# Fitting a nanobody to a molybdopterin synthase subunit

How does a binder grip a surface that is both oily and charged? The site on this target, the molybdopterin synthase catalytic subunit from an unclassified Hydrogenobaculum, mixes tryptophans and methionines with acids and lysines. Nonpolar groups gain from being covered, while charged groups need a partner or access to water.

The target sequence: MIPKVSIGVEFIAREEDILRAVPKEVGASLTFLGIARASKEDGDIVELFYEAHEPMALKIFHDIRLKAIKDFSLIDAYIYHKIGSVKVGEVSFFVLVLGSHRDEVYKGSRFIVDEVKKEAPIWKKEVFKDGSSKWVMGA

The starting binder, a nanobody (VHH): QVQLVESGGGLVQSGDSLRLSCTASGRISYFQPLGWYRQAPGKRRELVADIWGRSYTNYADSVKGRFTISRDNTKDTVYLQMNSLKPEDTAVYYCNATNFPLRLDYWGKGTQVTVSS

A model of the two together, with the target as the first chain:
């Protein structure tokens, strides 16, 4: 069974494997990818390092997923986040939402992404080309 | 460094309510968990309640259904609503904020709550 929520060094499943087994009632899917990006103004970030309180992050992902399914009548949703080092250009955050029609998947995806960023105990450290680093305040 | 200042303690009668407040000198949105602990004379400090994110709460069994923890990030304040107080709730109540990435805890100086029969 493909886990619905996960936090770890690697994503536990690939989008294509999830989509291969979707119920025939699914008429829309929407994927959000959070990608590690660089800024030149702060000495060029080369990677992000993520730390989390993993048990609470998983509980919160689970609760957010269930609320989204209920409130937006989704068929299913998947929430994965990486921890550890994520290089610039790599995906750190994955949300897949499945629904009958497009309106609920747009709304459900936005809700899940916003709530994870507000609620989950996940922190990121910016690592710069010169080897220095700093923790980012806030979610 | 973050400073935490508790207020709202006092002497009340059994069955009364009190609301404790803890105001931080910095942004509380960065800290998880935020919590309330208490220490009665001759006893060890114990967790009363904590809150993760905006709404994910845990409570000691002895206070479930009577106490509610909450937070207001715009005021950098965490609250403990204490209803149906009992003499057994008599203690100094401490606010706690955790900086998880740095493994640091910050504590207030405490506020006394005394519940008479």
């Amino acid at each position: 069974m493909i886990p619905k929520v996960s936090i770890g060094v690697e994503f536990i499943a690939r989008e294509e494997d999830i989509l291969r087994a979707v119920p025939k009632e699914v008429g829309a899917s929407l994927t959000f990818l959070g990608i590690a990006r660089a800024s030149k103004e702060d000495g060029d970030i080369v990677e992000l390092f993520y730390e989390a309180h993993e048990p609470m992050a998983l509980k919160i992902f689970h609760d957010i997923r269930l609320k989204a399914i209920k409130d937006f009548s989704l068929i299913d949703a998947y929430i994965y986040h990486k921890i550890g080092s994520v290089k610039v250009g790599e995906v750190s955050f994955f949300v897949l939402v499945l629904g009958s029609h497009r309106d609920e998947v747009y709304k459900g995806s936005r809700f899940i992404v916003d709530e994870v960023k507000k609620e989950a105990p996940i922190w990121k450290k910016e690592v710069f080309k010169d080897g220095s680093s700093k923790w980012v305040m806030g979610a | 460094q973050v400073q935490l200042v508790e207020s709202g303690g006092g002497l009340v009668q059994s069955g009364d309510s009190l609301r404790l407040s803890c105001t931080a000198s910095g942004r509380i949105s960065y800290f998880q968990p935020l919590g309330w602990y208490r220490q009665a004379p001759g006893k060890r400090r114990e967790l009363v309640a904590d809150i993760w994110g905006r709404s994910y709460t845990n409570y000691a069994d002895s206070v479930k259904g009577r106490f509610t923890i909450s937070r207001d990030n715009t005021k950098d304040t965490v609250y403990l609503q204490m209803n149906s107080l009992k003499p057994e709730d008599t203690a100094v109540y401490y606010c706690n904020a955790t900086n998880f990435p740095l493994r640091l805890d910050y504590w207030g100086k405490g506020t006394q709550v005394t519940v008479s029969s």

Numbering runs sequentially along each chain, without an antibody scheme. All structures and binding effects here come from prediction, and none is measured. Each mutant is made from the incumbent, the best design so far, and compared with it.

## 1. Positions 30 and 52

What are Y to D at position 30 and W to F at position 52 likely to do to binding? Likely diminish it greatly.

In the incumbent, Y30 in CDR1 lies against the target's W123 and M137 and makes a backbone hydrogen bond to W123. W52 in CDR2 covers the target's H53, M56 and P121. Both substitutions remove nonpolar surface, but the mutant has no reliable pose, and this pair alone cannot assign blame.

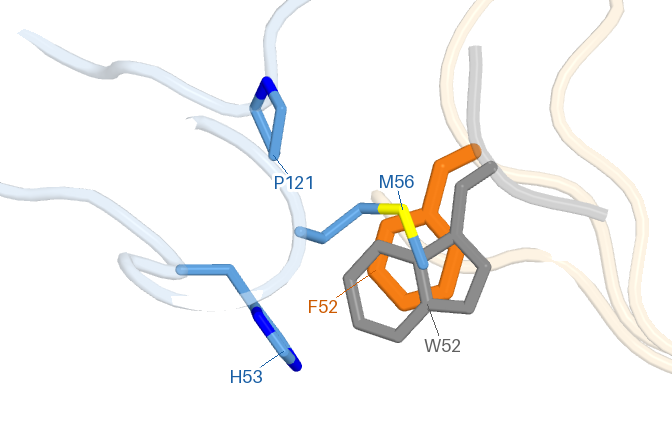
W to F at position 52 near the target's H53, M56 and P121, with the old side chain gray, the new one orange and target residues blue. Each close-up shows one of several predicted models, with close polar atoms joined by dashes; only those that persist from model to model count as bonds in the text.

## 2. Positions 52 and 101

Do W to F at position 52 and P to M at position 101 reduce the binder's predicted affinity? Yes, sharply.

P101 in CDR3 rests on the target's W123 and W135. Methionine replaces its compact ring with a flexible chain, while phenylalanine offers less surface than W52. Again no dependable pose emerges, and either substitution could be responsible.

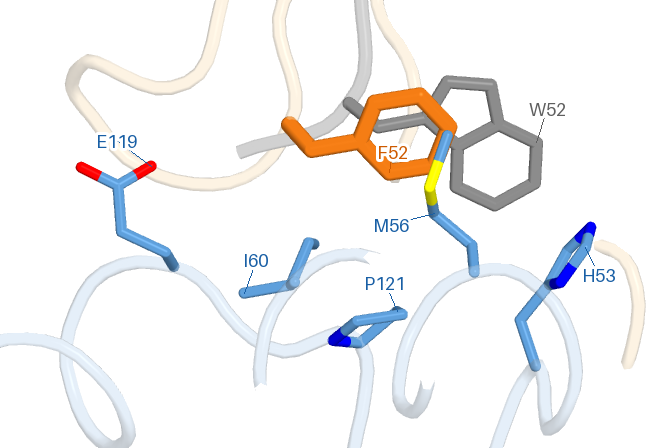
W to F at position 52, with the target's H53, M56, I60, E119 and P121.

## 3. Position 103

Weaker or stronger: the binder with R to S at position 103? Weaker, by prediction.

R103 in CDR3 forms a salt bridge with the target's E51, whereas the short, neutral serine makes no lasting contact. The binder's F100 also loses its packing against the target's H53 and W123, and its Q32 leaves W123. The salt bridge may therefore help position the surrounding loops.

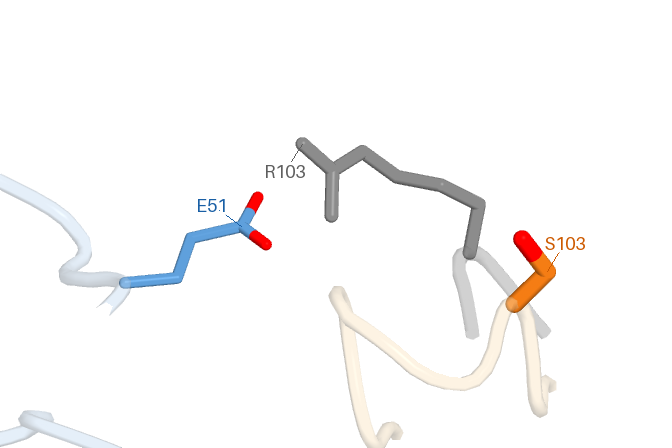
R to S at position 103, with the target's E51.

## 4. Positions 32 and 53

What are Q to E at position 32 and G to S at position 53 likely to do to binding? Likely very little.

E32 in CDR1 touches the target's P121 and W123, as glutamine does. In CDR2, where glycine only grazes the target's E119, serine packs against it and hydrogen-bonds to the backbone of K118. The binder's R54 settles against K118 but loses its salt bridges to the target's E115 and E119. Gains and losses may cancel, and the incumbent stays.

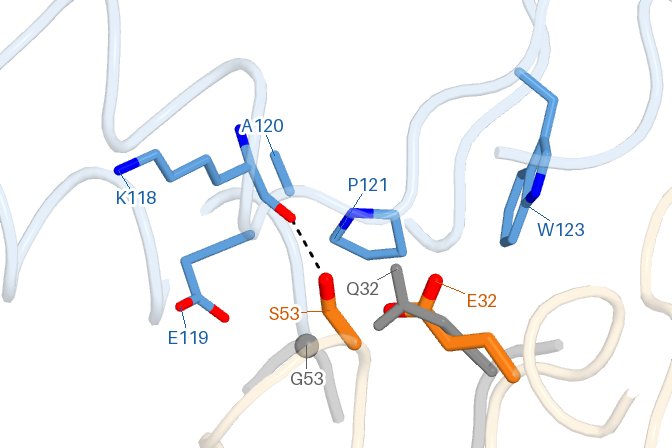
Q to E at position 32 and G to S at position 53, with the target's K118, E119, A120, P121 and W123.

## 5. Positions 30 and 100

Do Y to M at position 30 and F to Q at position 100 reduce affinity? No, the prediction stays about level.

M30 keeps contact with the target's M137 but lets go of W123. F100 in CDR3 lies against the target's E51, A52, H53 and W123; glutamine retains W123 and hydrogen-bonds to the backbone of A52. The binder's R54 gains packing on the target's K118. Polar bonding may offset lost aromatic surface, but neither substitution is kept.

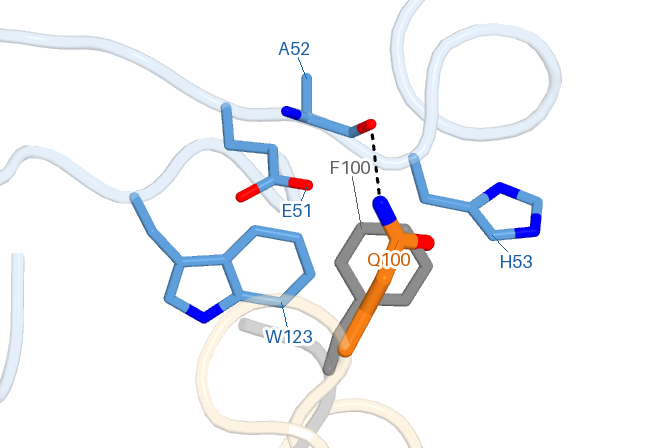
F to Q at position 100, with the target's E51, A52, H53 and W123.

## 6. Positions 30 and 101

Weaker or stronger: the binder with Y to I at position 30 and P to L at position 101? Much weaker in the model.

Both newcomers are hydrophobic, which might seem to suit the target's W123, W135 and M137, yet the pose becomes uncertain. Leucine lacks proline's restraint on the backbone, a possible cause that the second substitution leaves unproven.

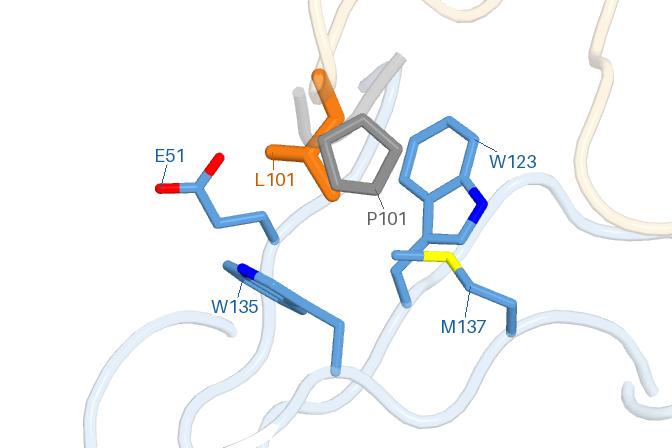
P to L at position 101, with the target's E51, W123, W135 and M137.

## 7. Position 30

What's Y to D at position 30 likely to do to binding on its own? Likely almost nothing.

Aspartate gives up tyrosine's contacts with the target's W123 and M137 and merely brushes G138. The binder's R54 also loses its salt bridges, so neither these nor the tyrosine appears essential. The incumbent stays, and suspicion for the first mutant shifts toward the loss of W52, alone or in combination.

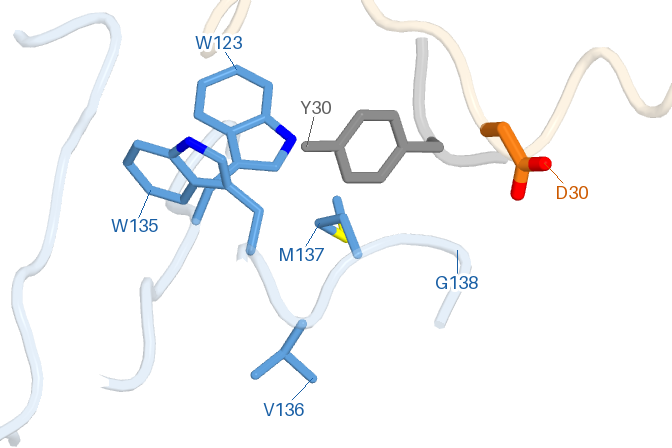
Y to D at position 30, with the target's W123, W135, V136, M137 and G138.

## 8. Positions 55 and 102

Do S to N at position 55 and L to V at position 102 reduce affinity? Yes, it is predicted to fall.

S55 in CDR2 only skims the target's E119, and L102 in CDR3 only skims W135, yet the mutant cannot be placed with confidence. Such light contacts do not explain the loss.

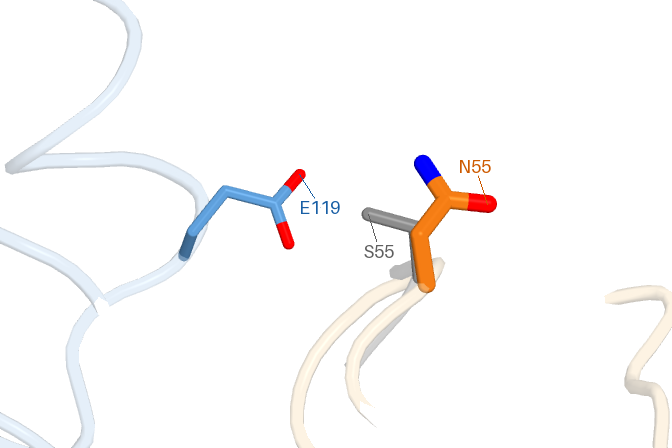
S to N at position 55, with the target's E119.

## 9. Positions 30 and 101

Weaker or stronger: the binder with Y to L at position 30 and P to I at position 101? Weaker, as computed.

No trustworthy pose remains. Since position 30 tolerates even aspartate, the likelier cause is isoleucine, whose branched side chain may fit the target's W123 and W135 less well than proline's ring.

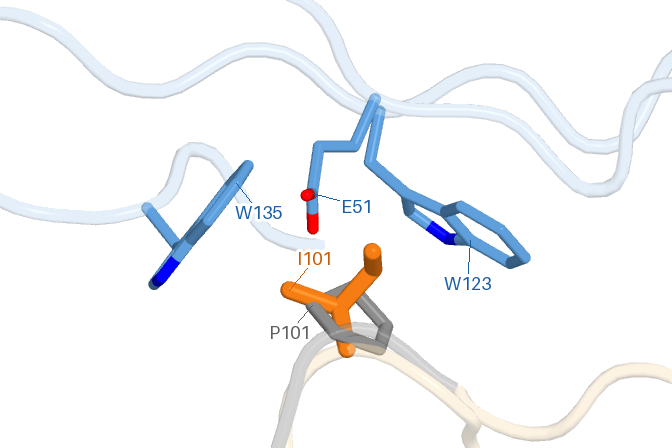
P to I at position 101, with the target's E51, W123 and W135.

## 10. Position 101

What's P to F at position 101 likely to do to binding? Likely diminish it severely.

An aromatic ring could in principle stack on the target's W123 and W135, but this substitution alone leaves the pose unresolved. Methionine, leucine, isoleucine and phenylalanine all accompany losses here, suggesting that proline's compact shape or backbone restraint matters more than added hydrophobic surface.

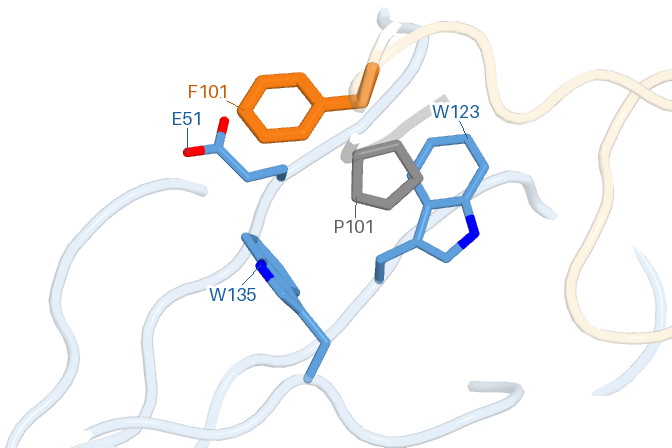
P to F at position 101, with the target's E51, W123 and W135.

## 11. Positions 98 and 104

Do T to V at position 98 and L to E at position 104 reduce affinity? No, they raise it in the prediction.

Neither CDR3 position holds a steady contact with the target, before or after, so contacts do not explain the gain. Swapping a hydroxyl for a methyl and adding a charge might alter the loop's preferred shape. Both substitutions pass into the new incumbent.

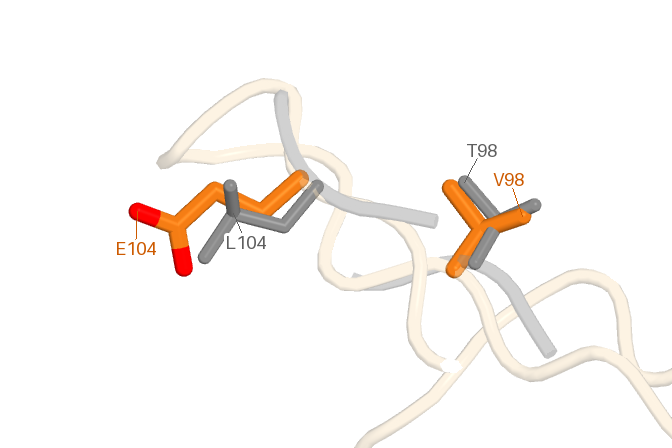
T to V at position 98 and L to E at position 104, with no target residue near enough to draw.

## 12. Position 34

Weaker or stronger: the binder with L to V at position 34? Neither, according to the model.

This CDR1 residue makes no sustained target contact in either form. The binder seems to accommodate the smaller hydrophobic side chain without benefit, and L34 stays.

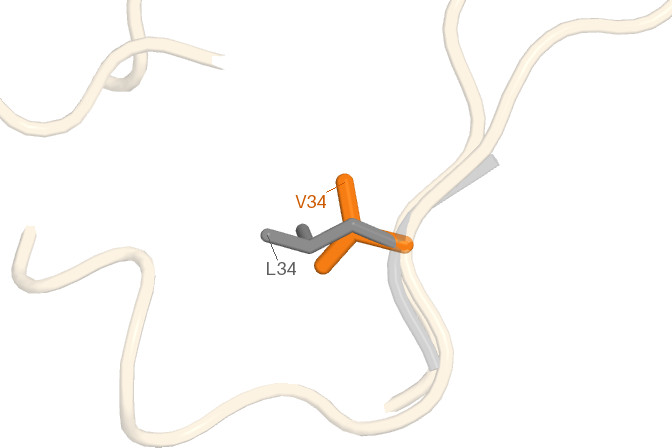
L to V at position 34, with no target residue within drawing range.

## 13. Positions 30 and 54

What are Y to D at position 30 and R to G at position 54 likely to do to binding? Likely diminish it.

In this incumbent Y30 contacts the target's W123, V136 and M137, all of which aspartate abandons. Glycine in CDR2 preserves R54's backbone hydrogen bond to the target's E119 but loses the packing on K118. Because D30 is tolerated in the starting design, glycine's missing side chain or extra flexibility is the likelier cause, though the backgrounds differ.

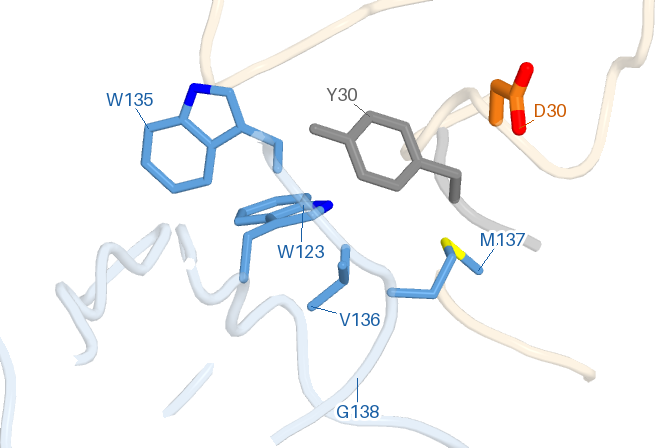
Y to D at position 30, with the target's W123, W135, V136, M137 and G138.

## 14. Position 33

Does P to R at position 33 reduce affinity? No, the computed affinity rises.

Neither residue at this CDR1 position steadily touches the target, but contacts shift elsewhere. The binder's R54 gains a backbone-to-backbone hydrogen bond with the target's K118, and the binder's Y56 gains a hydrogen bond to D63 and a backbone one to E119. Meanwhile the binder's Y30 releases the target's W123, and Q32 releases P121. The change may let the nanobody reseat in favor of CDR2. This mutant becomes the incumbent.

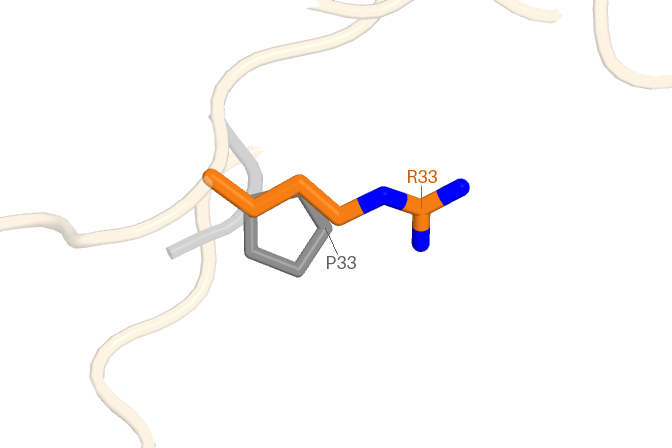
P to R at position 33, with no target residue close enough to show.

## 15. Positions 30 and 54

Weaker or stronger: the binder with Y to L at position 30 and R to Q at position 54? Stronger, by prediction.

Leucine nestles against the target's M137, which tyrosine now hardly reaches. Glutamine keeps arginine's packing on the target's K118 and its backbone hydrogen bonds to K118 and E119, while removing a positive charge beside a lysine. Closer nonpolar contact, less repulsion or both could explain the gain, and both substitutions are kept.

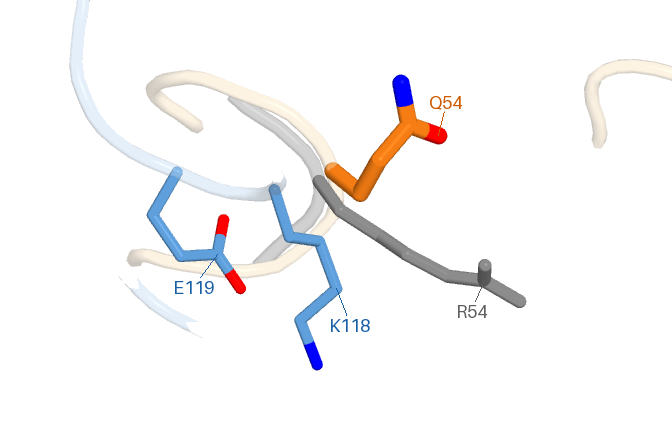
R to Q at position 54, with the target's K118 and E119.

## What this target wants

That last mutant is the best design overall, with a confidently modelled interface and far stronger predicted binding than the start. It carries L30, R33, Q54, V98 and E104.

Its sequence: QVQLVESGGGLVQSGDSLRLSCTASGRISLFQRLGWYRQAPGKRRELVADIWGQSYTNYADSVKGRFTISRDNTKDTVYLQMNSLKPEDTAVYYCNAVNFPLREDYWGKGTQVTVSS

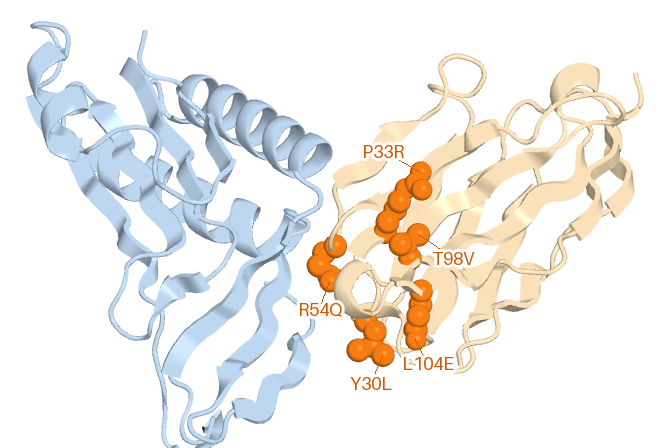
The whole final complex, with the target pale blue, the binder pale orange and side chains that differ from the start as orange spheres.

In CDR3, the predictions favor compact P101 against the target's W123 and W135, and positively charged R103 opposite E51. The binder's F100 covers the target's H53 and W123, though glutamine is tolerated there alongside M30.

In CDR2, they favor the broad ring of W52 over the target's H53, M56 and P121, and a neutral side chain at position 54 long enough to lie along K118. The binder's Y56 suits the mixed surface, packing on the target's I60 while hydrogen-bonding to K59, D63 and E119. The binder's S55 and N58 add hydrogen bonds to the target's E119 and K59, respectively.

Position 30 is permissive, with leucine fitting beside the target's M137. Away from direct contact, the predictions favor R33 and the pairing of V98 with E104. They argue against larger hydrophobic residues at position 101 and serine at 103 and, from paired substitutions only, against phenylalanine at 52, glycine at 54, and N55 combined with V102.